Student: The target is a YlxR domain-containing protein from Halarsenatibacteraceae: MSASPLEECAGCGDLRDEIELMRVVNNKGEVKVDPGSDLPGRGIYLCPQVKCLDLACEKNALKQELKVEITDELYESLVEEIKHG

The starting design is a 67-residue minibinder: GLRRALRLLPPLARRMVEDILRRFLRGEVPAEVALYVGNKIVFRALRSLARQRRVKAAIRRFIERNQ

This is the structural model for those sequences.
């Protein structure tokens, strides 16, 4: 029996069970939310709270880790995912 | 209601949803976290989109009633 994986929130830095986090991945040039944690590509994890998304944006974590600029469209899509799953 | 909808989940997934909702009721996690985590568990636990939608809707209603 393996322990549940811990991952770090790119916003607040807390370690949490992976199931409790939103994974955002750059999959072949397209940024997607990955609720199954099964898409290939570089990914980050965020607490599913707008405050943690905002912290990650302030730190440039999406740009640094995913190699994408955060557009208004991308930001709003992530907010919608936090609110609606 | 919620208890009936949660019976659609396998036992482990049901316990995980019950745990996150219990933490929400105790004020230990905010509503948006409980909703997202609950929906993620449902997404992983069920192959049927119709069943997923049914369980997700029940979770959402429960959280909304208890905010």
């Amino acid at each position: 029996m393996s322990a549940s994986p811990l991952e770090e929130c790119a916003g607040c830095g807390d370690l949490r069970d992976e199931i409790e986090l939103m994974r955002v991945v750059n999959n072949k040039g397209e940024v997607k939310v990955d609720p199954g944690s099964d898409l290939p590509g570089r990914g980050i994890y965020l607490c599913p709270q707008v405050k943690c998304l905002d912290l990650a944006c302030e730190k440039n974590a999406l740009k640094q880790e995913l190699k994408v600029e955060i557009t208004d469209e991308l930001y709003e899509s992530l907010v919608e995912e936090i609110k609606h799953g | 209601g919620l208890r009936r909808a949660l019976r659609l989940l396998p036992p482990l997934a049901r316990r995980m949803v019950e745990d996150i909702l219990r933490r929400f009721l105790r004020g230990e996690v905010p509503a948006e976290v409980a909703l997202y985590v609950g929906n993620k568990i449902v997404f992983r636990a069920l192959r049927s989109l119709a069943r997923q939608r049914r369980v997700k809707a029940a979770i959402r209603r429960f959280i909304e009633r208890n905010q």

How does it sit on the target?

Tutor: Every structure and effect on binding here is computed, not measured. The binder leans mainly on its helix 3. At one end, binder E32, V33 and Y36 cover a patch formed by target M22, P48 and Q49. Further along, binder V37, K40, I41, F43 and R44 meet two target loops, E18 to L21 and P35 to S37. From helix 2, binder M16 touches target I19, and binder R23 forms a salt bridge with target E20. This design is our first reference, meaning the best so far, on which each candidate is built.

Student: Take K56R with R60I, in helix 4. K56 grazes target G85, and R60 hydrogen-bonds to the backbone of target K83. Does this candidate gain or lose affinity?

Tutor: It is predicted to lose a great deal. Neither new residue keeps a steady hold on the target. Isoleucine's side chain cannot donate that hydrogen bond, which may matter, but the two mutations cannot be judged separately.

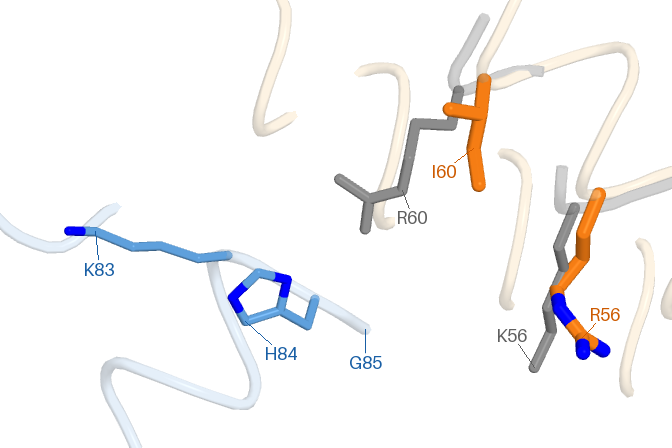
K56R and R60I near target K83, H84 and G85, with old side chains gray, new ones orange and target residues blue. The close-ups each come from a single predicted structure, whose polar contacts are dashed; the discussion ignores those that don't recur across predictions.

Student: What about R23K with Y36W? R23 pairs with target E20, while Y36 rests against target M22, P48 and G85. A help, a hindrance or neither?

Tutor: A predicted hindrance. K23 keeps the salt bridge, and W36 adds target L21 and I82, plus a hydrogen bond to the backbone of target E81. However, binder E32 loses its contact with target Q49. The bigger ring may displace its neighbor, though the lysine could also be responsible.

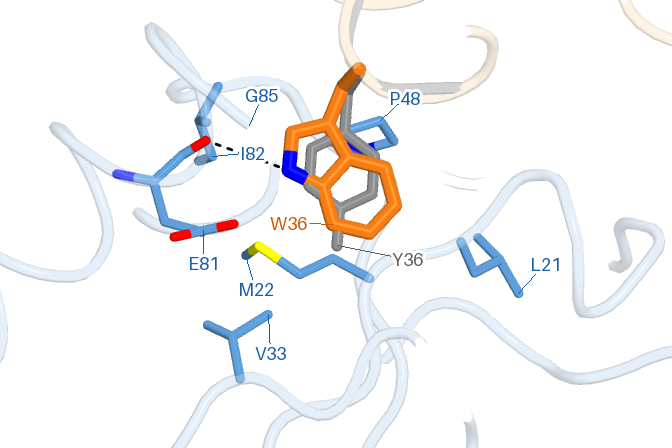
Y36W among target L21, M22, P48, E81, I82 and G85.

Student: L12, in helix 2, has no lasting contact with the target. Is L12R good or bad for binding?

Tutor: Bad, according to the prediction. The arginine finds no steady partner either, so the contacts do not explain the loss.

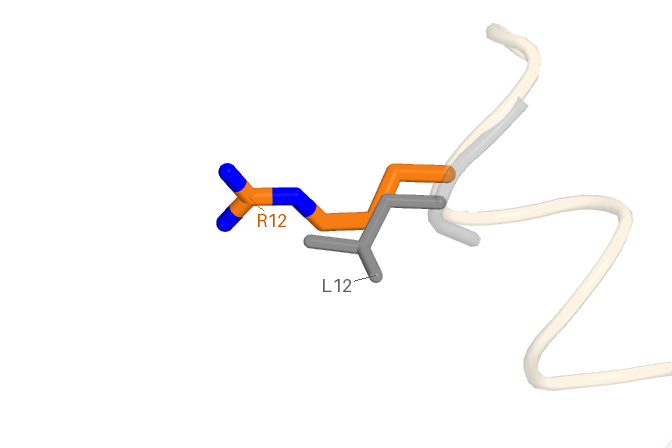
L12R, with no target residue close enough to draw.

Student: V33, in helix 3, sits against target P48 and Q49. Does V33L gain or lose affinity?

Tutor: Predicted affinity falls sharply, and the binder can no longer be placed reliably. Leucine is hydrophobic too, but it branches further from the backbone than valine, so its shape may suit this patch poorly.

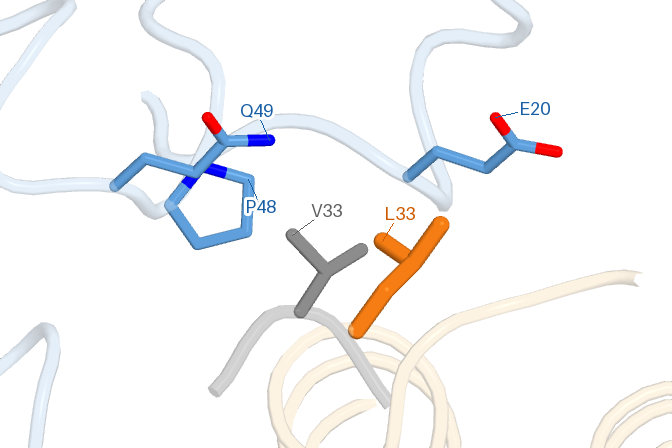
V33L beside target E20, P48 and Q49.

Student: Next door, binder E32 leans on target Q49. What is your verdict on E32D?

Tutor: A hindrance to modelled binding. D32 only brushes target P48 and Q49. Aspartate keeps the charge but is one carbon shorter, which suggests that reach matters here.

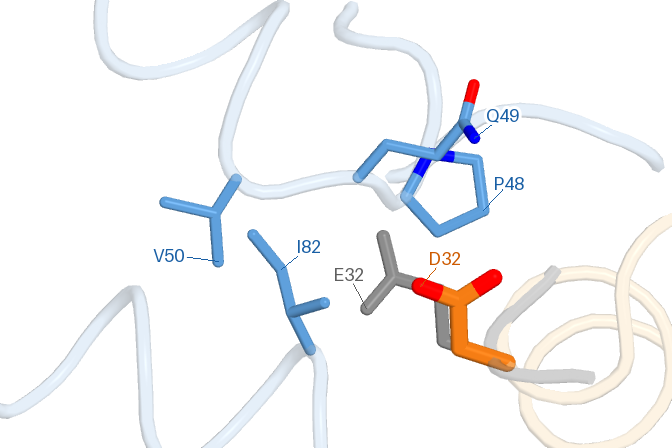
E32D near target P48, Q49, V50 and I82.

Student: Y36Q replaces the ring lying on target M22, P48 and G85. Good or bad?

Tutor: Very bad in the prediction, with no convincing bound arrangement. Glutamine can form hydrogen bonds, but it probably cannot replace a broad ring against methionine and proline.

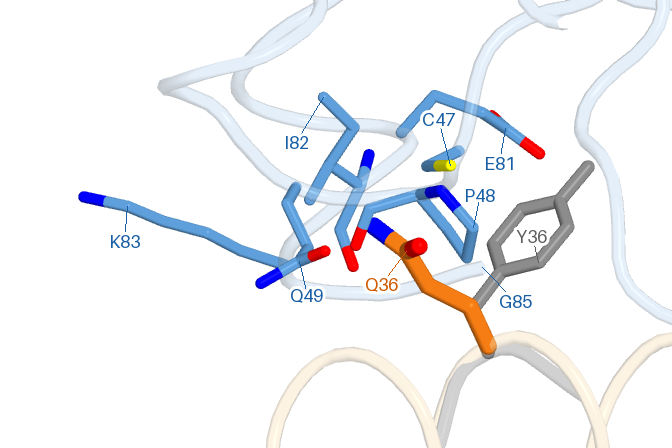
Y36Q laid onto the reference pose, near target P48, E81, I82 and G85.

Student: In helix 3, I41 touches target I19 and F43 touches target P35. Does I41R with F43Y gain or lose affinity?

Tutor: It is expected to lose heavily, and its position on the target becomes uncertain. Arginine brings a charge to a hydrophobic contact, and tyrosine brings a hydroxyl to another. Either could be the trouble.

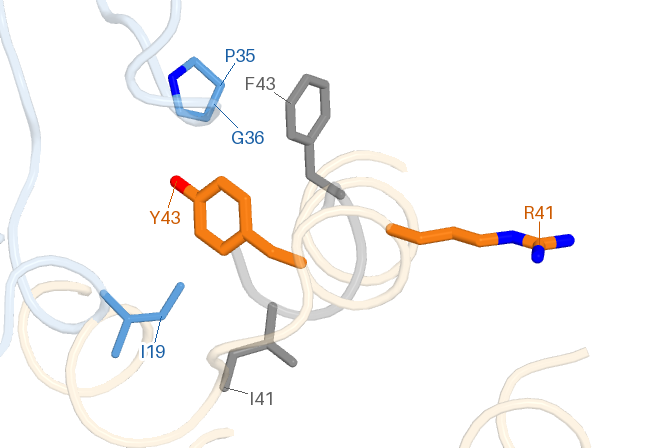
I41R and F43Y laid onto the reference pose, by target I19, P35 and G36.

Student: Binder V33 meets target P48 and Q49, and binder V37 meets target E20. Do V33D and V37K together help or hinder?

Tutor: They hinder predicted binding severely, leaving no dependable pose. Lysine beside a glutamate sounds attractive, but both valines make close packing contacts, and stripping water from charged replacements may cost more than any pairing returns.

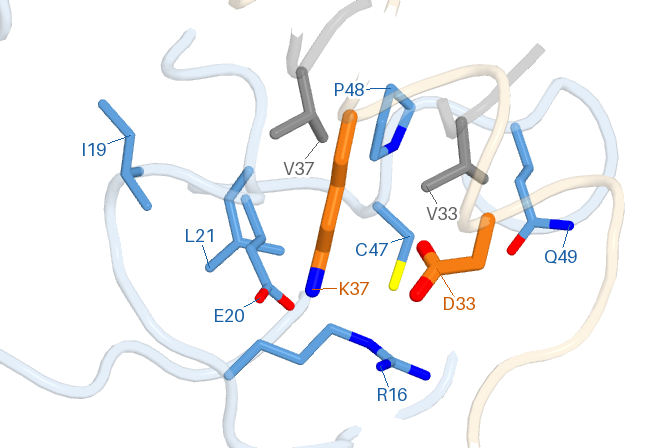
V33D and V37K laid onto the reference pose, near target R16, E20, P48 and Q49.

Student: Y36H puts a different ring where tyrosine meets target M22, P48 and G85. Good or bad?

Tutor: Very bad for computed binding, and the binder has no clear placement. Histidine is smaller and more polar, so a ring alone is apparently not enough.

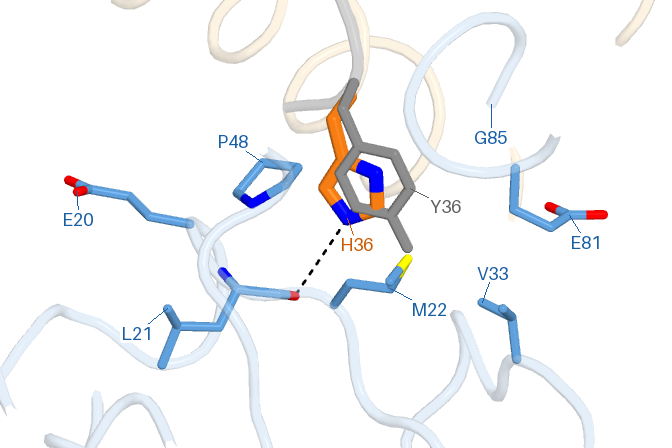
Y36H near target L21, M22, P48, E81 and G85.

Student: Now L12R with V33F. L12 has no steady partner, and V33 lies on target P48 and Q49. Is affinity gained or lost?

Tutor: Gained, by prediction, and this candidate becomes the reference with both mutations. F33 keeps valine's contacts and extends to target R16 and E20, while R12 has no steady partner. Binder P30 now meets target Q49 and binder E32 reaches target I82, although binder R23 comes near the like charge of target R16.

L12R alone was unfavorable, which points toward the phenylalanine, though V33F is not seen on its own. Since leucine fared badly here, a flat aromatic face is a likelier explanation than bulk.

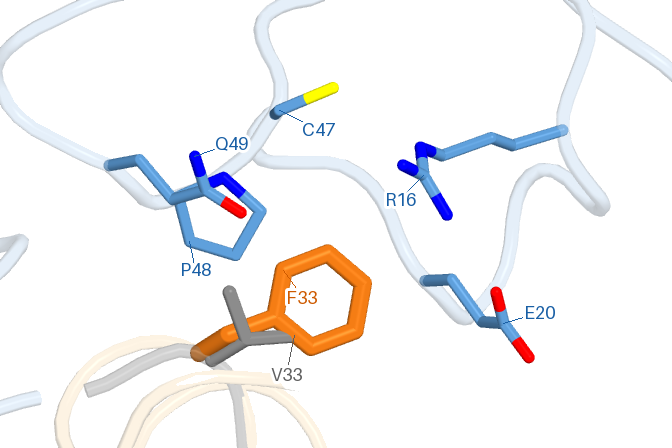
V33F among target R16, E20, C47, P48 and Q49.

Student: In this reference, E32 touches target Q49 and I82 and hydrogen-bonds to the backbone of target V50. R60 bonds to the backbone of target H84. Your verdict on E32Y with R60L?

Tutor: A major hindrance in the prediction, with no trustworthy pose. Leucine cannot make arginine's hydrogen bond, and tyrosine is unlikely to reproduce glutamate's. How the loss divides between them is unknown.

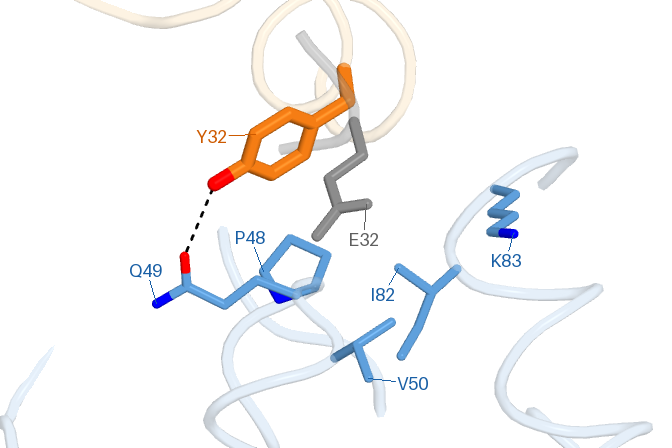
E32Y beside target P48, Q49, V50, I82 and K83.

Student: Binder Y36 now rests on target M22 and P48. Good or bad for binding: Y36E?

Tutor: Very bad, as modelled, and the binder finds no definite position. A carboxylate is probably a poor partner for these nonpolar side chains, in keeping with the glutamine and histidine results.

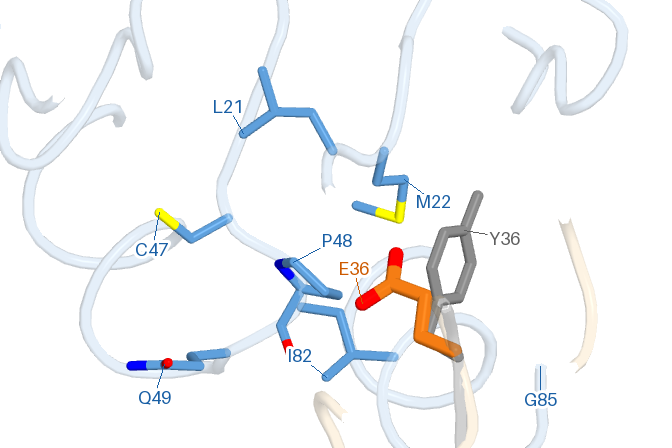
Y36E laid onto the reference pose, near target L21, M22, P48 and I82.

Student: Neither R12 in helix 2 nor A45 in helix 3 steadily touches the target. Does R12S with A45I gain or lose affinity?

Tutor: It is predicted to lose a lot, and the pose becomes unreliable. The contacts offer no explanation. Isoleucine might crowd the binder's own fold, but the serine cannot be ruled out.

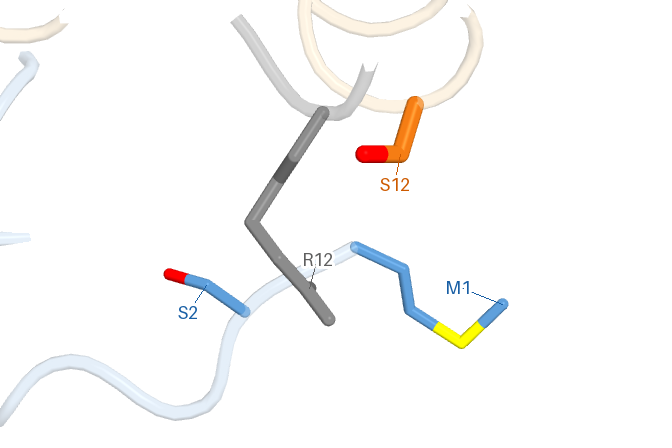
R12S with target M1 and S2.

Student: L49, in helix 4, also lacks a regular target contact. Is L49P a help, a hindrance or neither?

Tutor: A help to predicted binding, so it joins the reference. P49 has no steady target contact either. Proline restricts the backbone and often disrupts helices, so it might adjust the binder's shape, but that is conjecture.

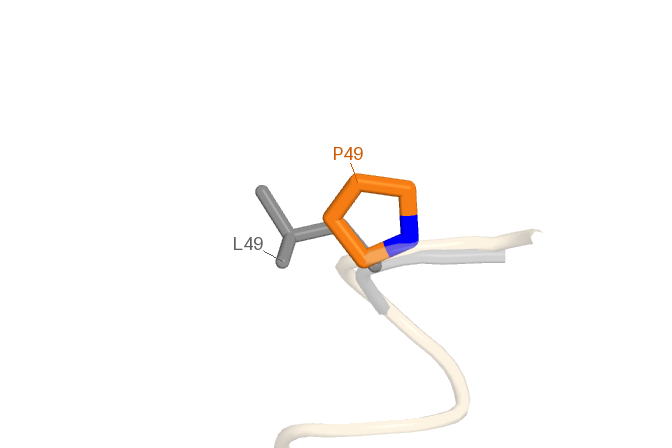
L49P, with no target residue near enough to show.

Student: R22 in helix 2 has no steady target partner, and L35 in helix 3 just grazes target K83. Good or bad: R22Q with L35N?

Tutor: Good, by prediction, and both carry forward into the reference. Q22 remains without a partner and N35 still just grazes target K83. The pair removes a positive charge and a hydrophobic side chain, but the contacts do not reveal why that helps or which matters.

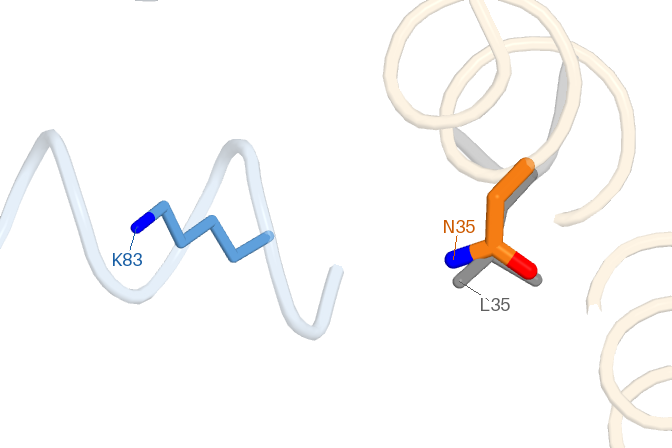
L35N beside target K83.

Student: Consider K40E with R44T, in helix 3. Both original residues form salt bridges with target E18 and touch target I19. K40 also hydrogen-bonds to the target backbone at E18 and L21, and R44 to target S37 and the backbone of target P35. Is affinity gained or lost?

Tutor: The predicted loss is large, and no reliable pose remains. Glutamate would likely repel target E18, while threonine seems too short to span arginine's network. Both may contribute.

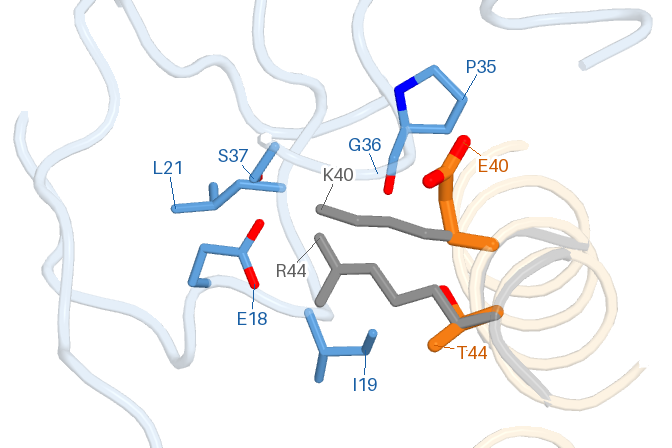
K40E and R44T laid onto the reference pose, by target E18, I19, L21, P35 and S37.

Student: And R44E with R60T? R44 holds that same network, while R60 now only brushes target H84. Help or hindrance?

Tutor: A strong hindrance to computed binding. E44 scarcely reaches target I19, P35 and G36, T60 has no steady contact, and binder K40 loses its salt bridge to target E18. Charge reversal plausibly upsets the whole cluster, though R60T may share the blame.

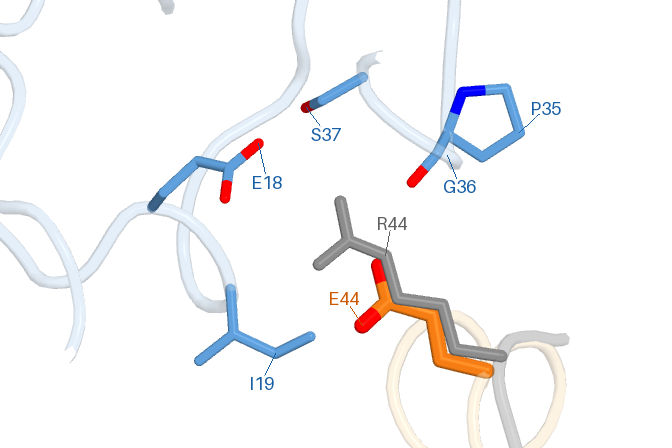
R44E near target E18, I19, P35, G36 and S37.

Student: Which design comes out best overall?

Tutor: The one carrying L12R, R22Q, V33F, L35N and L49P. It is predicted to bind far better than the start, with a confidently modelled interface: GLRRALRLLPPRARRMVEDILQRFLRGEVPAEFANYVGNKIVFRALRSPARQRRVKAAIRRFIERNQ

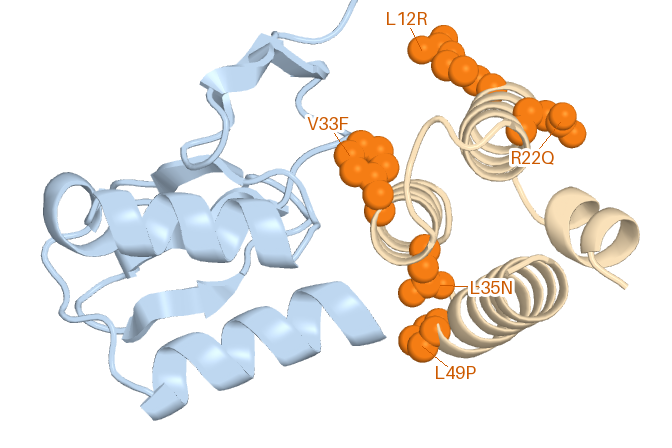
The final complex, with the target pale blue, the binder pale orange and side chains that differ from the start as orange spheres.

Student: What does this target want from a binder?

Tutor: The predictions favor a helix 3 that serves two neighboring patches. Around target M22, P48 and Q49, they favor aromatic faces, F33 and Y36, beside a glutamate at binder position 32 long enough to reach target Q49 and the V50 backbone.

Around target E18, I19 and P35, they favor long, positive hydrogen-bond donors, K40 and R44, flanked by hydrophobic V37, I41 and F43. Binder M16 and R23 add contacts from helix 2. Support for this second group comes from the modelled contacts and from paired mutations, so individual contributions are less certain.

They disfavor smaller polar residues at binder position 36, leucine at 33 and aspartate at 32, along with candidates that put charges into the hydrophobic contacts or acids near target E18. Positions with little or no target contact shift predicted binding in both directions, so they should not be assumed free to change.